Substitutions in a minibinder against a Myxococcia HPF/RaiA protein

The target was an HPF/RaiA family ribosome-associated protein from Myxococcia.

Target sequence: MNLDTRTIGFALTEALEQRVGDHVEMALAPVAGSVTRVQVWLSDVNGDRGGIDKRCRVVATLGHHRSAVAEATTDDLYTAIDEATRKVGRAAQRLSTRRLAHERKDAQRPGALVRP

Starting minibinder: QSPEEELQELLDRAADRAQARAEAEPGSPEVTREAWDRFDEVFDEVFGEGGDEYVVERSAEELARIVRRALRELA

Folding the sequences together gives this model.
């Protein structure tokens, strides 16, 4: 699993990089065999207003043409990382389940009554 | 180079553009927010507006084509 982490507007620290790596690995463990690449973008637009302005966006690529996408925007960047990685793990699992359901639906089509 | 690597590089370019804009006026919350908004526009063009948790069933090749167009048009 290839992991790339970027920041915009601030420097990526070892602590943030470690947090992202640990949480990505944990969240995607159930589908790790299918995940080829994970890309993470961290933003800290502005803390001087004190609002919800820390964002983490995650894209996990599963195979050749399927991606799970998640984001979280909170008042704490570490919290945003935790939430976005958890969300992308759920989306990736739904993608695996949706693939199975899609294949099952195709087999159920009336025109597919033929069997070898 | 794989389509997944190309997509990553193109998204990195979008992030680089945003970083360069933020650095043009360091300490300006308005410029930093605007820089992020431009990255978000590219991201949303590519992956769509699925909310905060969704899936995309498109090839990396198709997504890369979309990013290349967006980078040209949003420059």
């Amino acid at each position: 699993m290839n992991l790339d982490t970027r920041t915009i507007g601030f420097a990526l620290t070892e602590a943030l990089e470690q947090r992202v790596g640990d949480h990505v690995e944990m969240a995607l463990a159930p589908v790790a065999g299918s995940v080829t690449r994970v890309q993470v973008w961290l933003s800290d637009v502005n803390g001087d207003r004190g609002g919800i302005d820390k964002r983490c966006r995650v894209v996990a690529t599963l195979g050749h043409h399927r991606s799970a996408v998640a984001e979280a925007t909170t008042d704490d960047l570490y919290t945003a990382i935790d939430e976005a990685t958890r969300k992308v793990g759920r989306a990736a699992q739904r993608l695996s389940t949706r693939r199975l359901a899609h294949e099952r639906k195709d087999a159920q089509r009336p025109g597919a009554l033929v069997r070898p | 180079q794989s389509p997944e690597e190309e997509l990553q590089e193109l998204l990195d370019r979008a992030a680089d553009r945003a970083q360069a804009r933020a650095e043009a006026e360091p300490g300006s919350p308005e410029v930093t927010r605007e820089a992020w908004d431009r990255f978000d526009e590219v991201f949303d063009e590519v992956f769509g507006e699925g909310g905060d948790e969704y899936v995309v069933e498109r090839s990396a090749e198709e997504l890369a084509r979309i990013v290349r167009r967006a980078l040209r048009e949003l420059a």

Every structure and effect reported here came from computation rather than measurement.

In silico, the first mutant, L11F+D12E, had lower affinity than the starting design. Both substitutions lay in helix 1. F11 rested against target W41 as leucine had, but E12 lost the salt bridge and hydrogen bond to target R6 while staying near the negative target D4. Keeping the repulsion without the attraction may have hurt, though contacts elsewhere also disappeared. The starting sequence remained the working design.

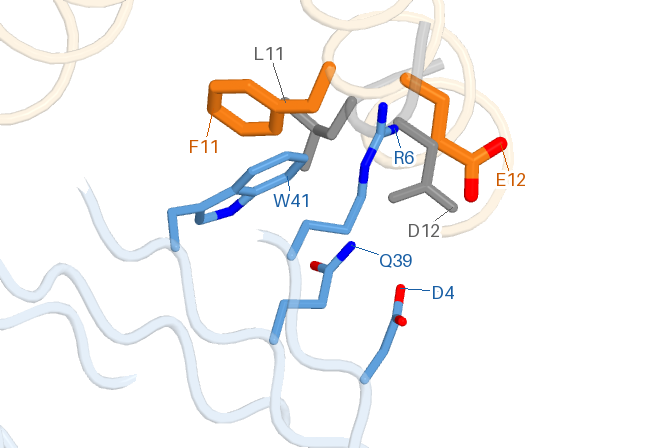
L11F and D12E near target D4, R6 and W41, with old side chains gray, new ones orange and target residues blue. The close-ups each come from a single predicted structure, whose polar contacts are dashed; the text counts only contacts that most of the models share.

In the D12N mutant, the predicted bond with the target was stronger. Neutral asparagine gave up the salt bridge but still lay against target R6, and it hydrogen-bonded to target D4, which aspartate would have repelled. That exchange plausibly explained the gain, and D12N entered the working design.

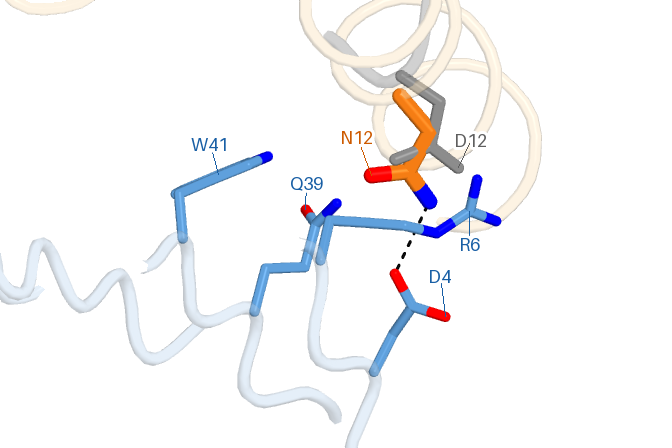
D12N with target D4, R6, Q39 and W41.

Q8N+E53I was classified as affinity-reducing in the prediction. In helix 1, N8 hydrogen-bonded to target Q39 instead of R37. On the binder's strand, I53 touched target K87 and A91 but could not replace glutamate's salt bridges to target R90 and R94. Stripping an acid from this basic patch was a likely cost, though it was not tested alone. Neither substitution was kept.

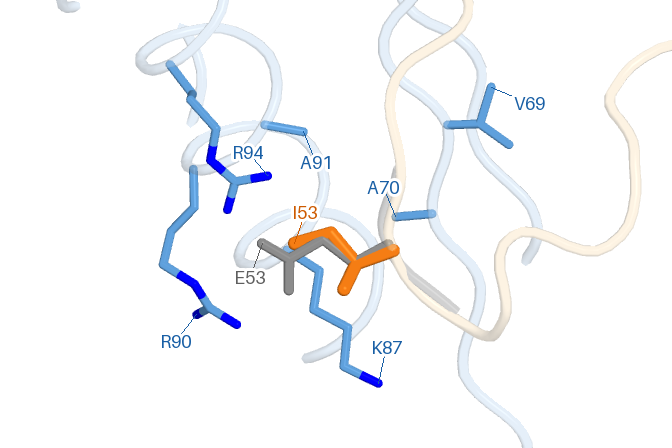
E53I near target K87, R90, A91 and R94.

Tighter binding was computed for D40S+S59P. In helix 2, S40 abandoned salt bridges to target R55 and R57 and only grazed the latter. In the loop after the strand, P59 settled against target H65, which serine had scarcely reached. Proline may have stiffened the loop, but the two effects could not be separated. Both substitutions joined the working design.

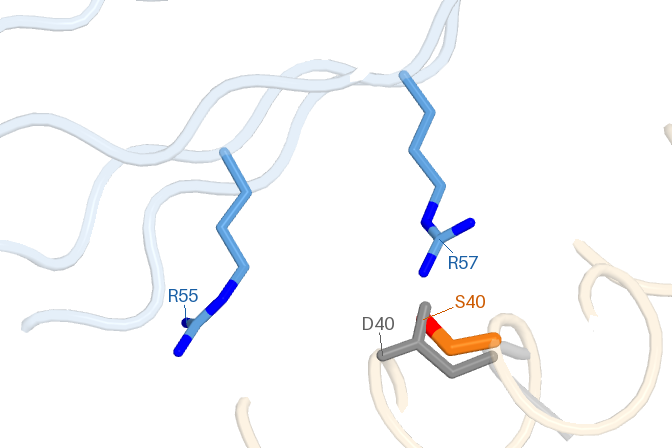
D40S with target R55 and R57.

The predicted affinity of E5D+Y54F about equaled that of the working design. In helix 1, the shorter D5 kept the salt bridge to target R37 but no longer lay against it. On the strand, F54 preserved the backbone hydrogen bond and packing with target V69, suggesting that tyrosine's hydroxyl was dispensable. The pair was not adopted.

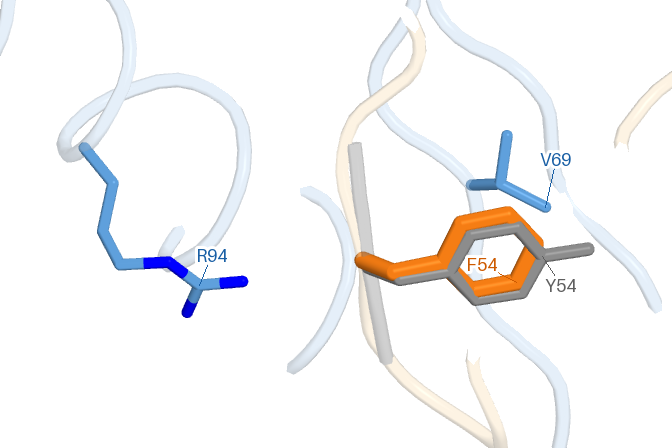
Y54F with target V69 and R94.

The N12T mutant was expected to bind about as well as the working design. Asparagine had been hydrogen-bonding to target D4 and W41, whereas threonine bonded to target Q39, and both leaned on target R6. Apparently either small, neutral, polar residue could find a partner here. N12 stayed.

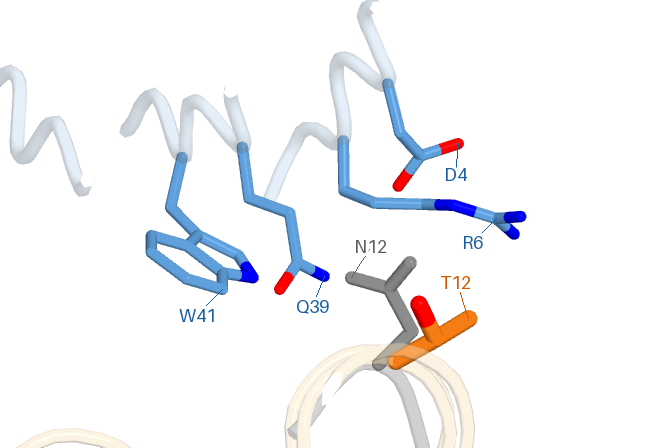
N12T with target D4, R6, Q39 and W41.

In silico, Q8A+V67A raised affinity. A8 lost glutamine's hydrogen bond to target R37 but nestled against that residue and kept a backbone-mediated bond with target Q39. Binder E5 also lost its contacts with target R37. Position 67, in helix 3, had no lasting target contact before or after. The contacts did not explain the gain, but both alanines were carried forward.

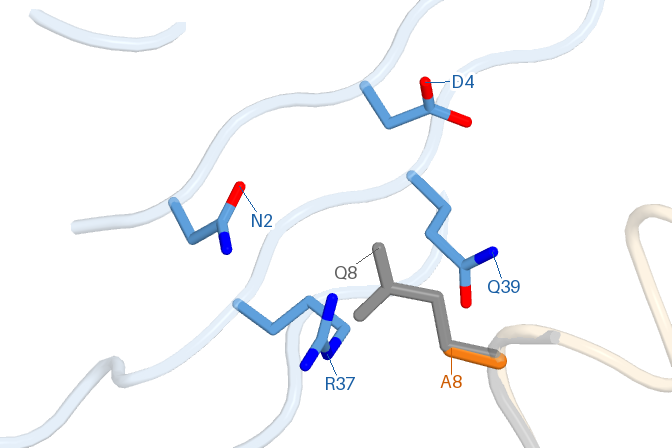
Q8A with target N2, D4, R37 and Q39.

In the D16N mutant, the modelled bond with the target was about as strong as in the working design. A hydrogen bond to target R6 replaced the salt bridge from helix 1, so polarity seemed sufficient without charge. D16 was retained.

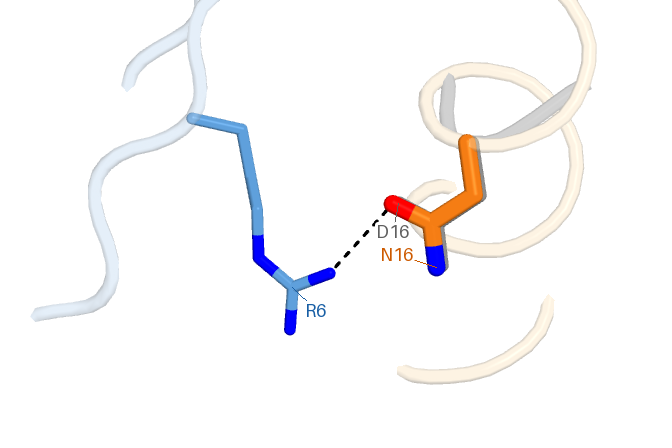
D16N with target R6.

The prediction classed L11H+A60D as affinity-reducing. H11 still met target W41, but with a more polar side chain. In helix 3, D60 exchanged alanine's backbone pairing with target H64 for a hydrogen bond to target H65. Binder E4 shifted from target H64 toward R37 and T61, and binder N12 lost its bond to target W41. Either substitution could have been responsible, and both were dropped.

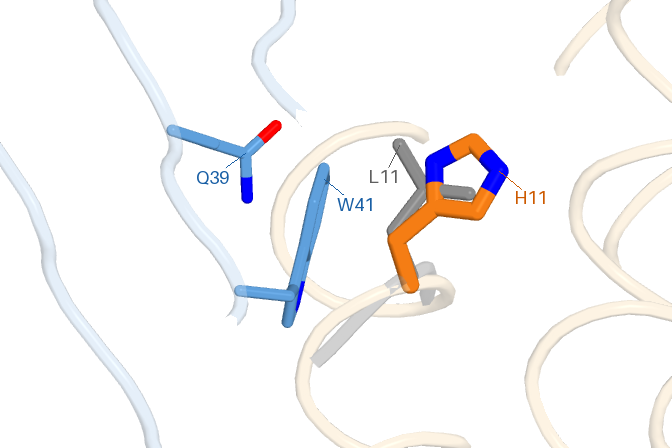
L11H with target Q39 and W41.

Much weaker binding was computed for F39I+P59N. In helix 2, F39 had spanned target I8 and W41, while isoleucine reached only W41. N59 touched target H65 but lacked proline's rigidity. Binder D44 also lost its salt bridge to target R57. Poorer filling of the hydrophobic surface, a looser loop or both may have been the cause. The working design was unchanged.

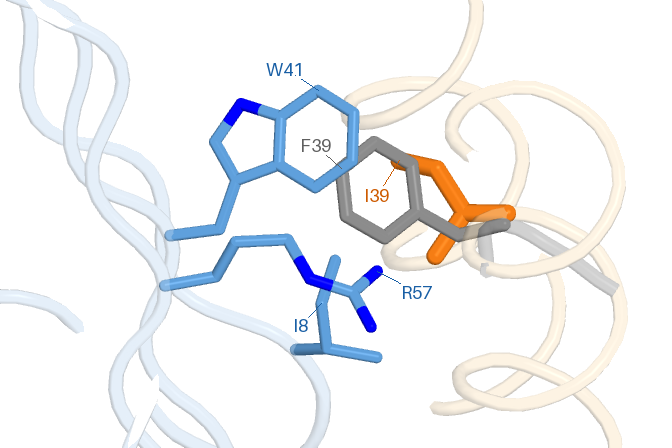
F39I with target I8, W41 and R57.

The predicted affinity of F47Q+E57I trailed far behind that of the working design. In helix 2, F47 had covered target V59 and V69, but polar glutamine held only V69. On the strand, I57 lost the salt bridge to target R98 and touched target L62, R66, A68 and A91 as well as L95. The binder shifted on the target, so these new contacts probably reflected a disturbed fit rather than a better one. The mutant was discarded.

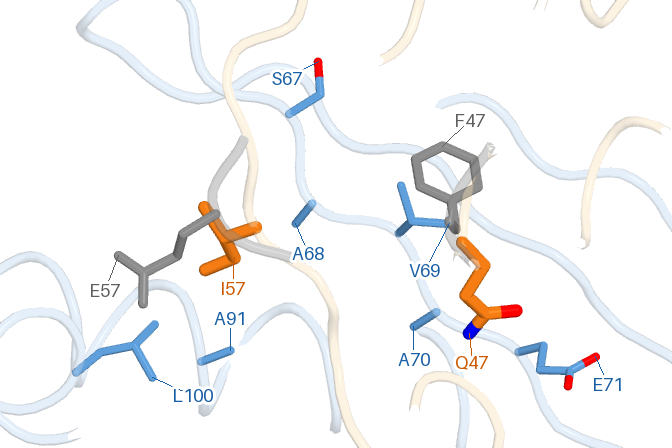
F47Q and E57I near target A68, V69 and A91, with the old binder laid onto the new pose.

The N12D+R58V mutant was expected to bind about as well as the working design. D12 regained both its salt bridge to target R6 and its unfavorable closeness to target D4. In the loop, V58 kept arginine's backbone pairing with target H65. Asparagine's earlier advantage may therefore have depended on context, or V58 may have offset its loss. Neither substitution was kept.

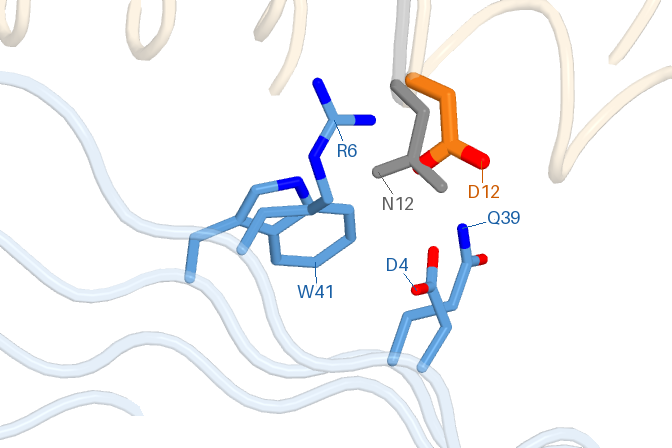
N12D with target D4, R6, Q39 and W41.

In silico, E4D+E57R left affinity essentially unaltered. In helix 1, the new aspartate still hydrogen-bonded to target H64. Binder R57 stayed against target L95, losing both the salt bridge to target R98 and the repulsion from target E103. These changes may have canceled, and the salt bridge appeared inessential. The working design stood.

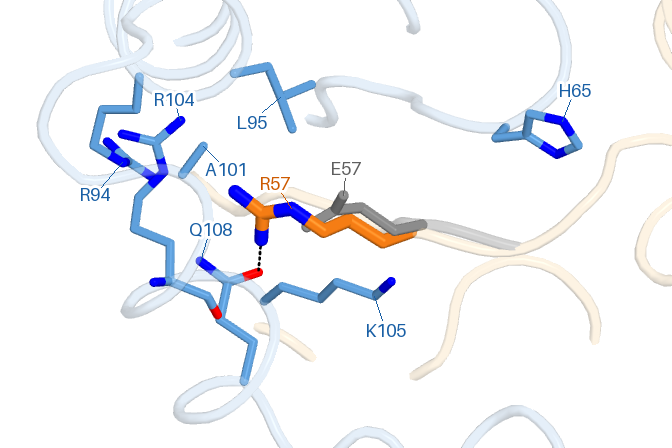
E57R near target H65, R94, L95 and K105.

In the V55F mutant, the predicted bond was about as strong as in the working design. This strand position faced a target helix, where valine touched A91 and L95 and phenylalanine touched L95 and R98. The larger ring seemed to trade one contact for another, and V55 was retained.

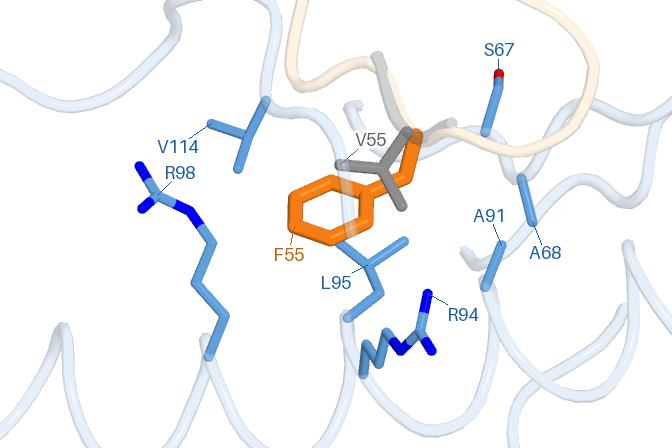
V55F near target A91, L95 and R98.

L63Y was classified as affinity-reducing by the calculation. In helix 3, leucine had only brushed target S67, and tyrosine made no consistent target contact. So small an interface change explained little, though the bulkier ring may have disturbed the binder's own packing. L63 stayed.

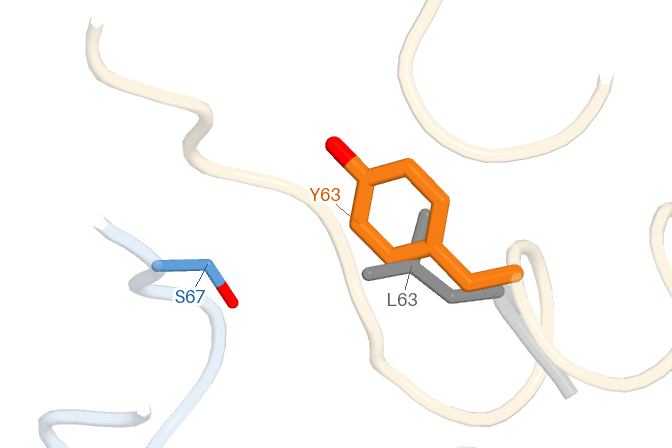
L63Y with target S67.

Much weaker binding was computed for V56W+R58Q. Strand residue W56 and loop residue Q58 kept their backbone pairing with target S67 and H65, respectively. Binder E57 lost contact with target L95, while binder E4 gained contact with target T61. Because position 58 had accepted valine in another mutant, tryptophan's bulk was the likelier cause, though it was not isolated. Both substitutions were rejected.

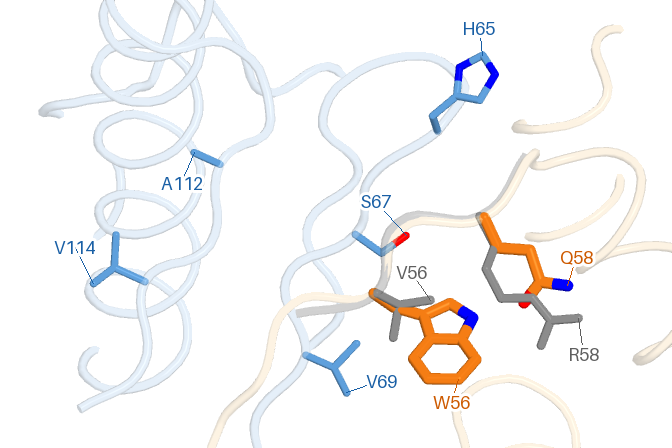
V56W and R58Q near target H65, S67 and V69.

The best design overall carried Q8A+D12N+D40S+S59P+V67A. It had a confidently modelled interface and was predicted to bind far better than the start.

Final minibinder: QSPEEELAELLNRAADRAQARAEAEPGSPEVTREAWDRFSEVFDEVFGEGGDEYVVERPAEELARIARRALRELA

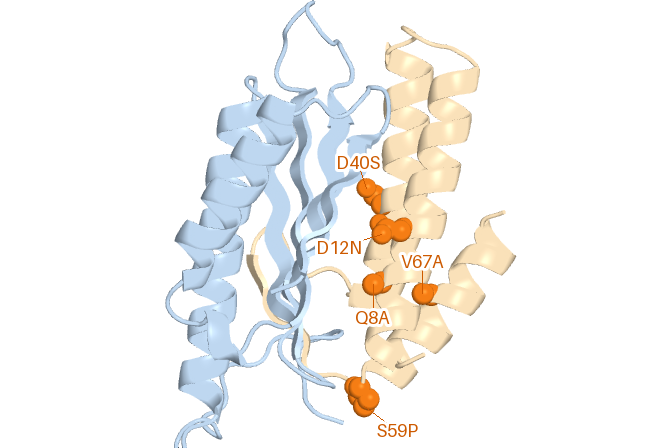
The final complex, with the target pale blue, the binder pale orange and side chains that differ from the start as orange spheres.

The predictions favored a binder that laid hydrophobic side chains across the target's sheet and paired with its edge. Binder L11, W36, F39, F43 and F47 covered target I8, W41, V59 and V69, while the backbones of binder positions 52, 54, 56, 58 and 60 bonded along target E71 to H64. Acidic binder D52 and E53 suited target K87, R90 and R94, as binder D44 suited target R57. Binder position 55 accepted either a small or a large hydrophobic residue against target L95.

The models also favored a small, neutral, polar residue at binder position 12, with some dependence on context, and the pairs A8 with A67 and S40 with P59. Salt bridges from binder positions 16, 40 and 57 appeared expendable. Tyrosine at 63 was disfavored on its own. On the less certain evidence of paired substitutions, the predictions also argued against replacing L11, losing the aromatic rings at 39 or 47, removing the acid at 53 and adding bulk at 56.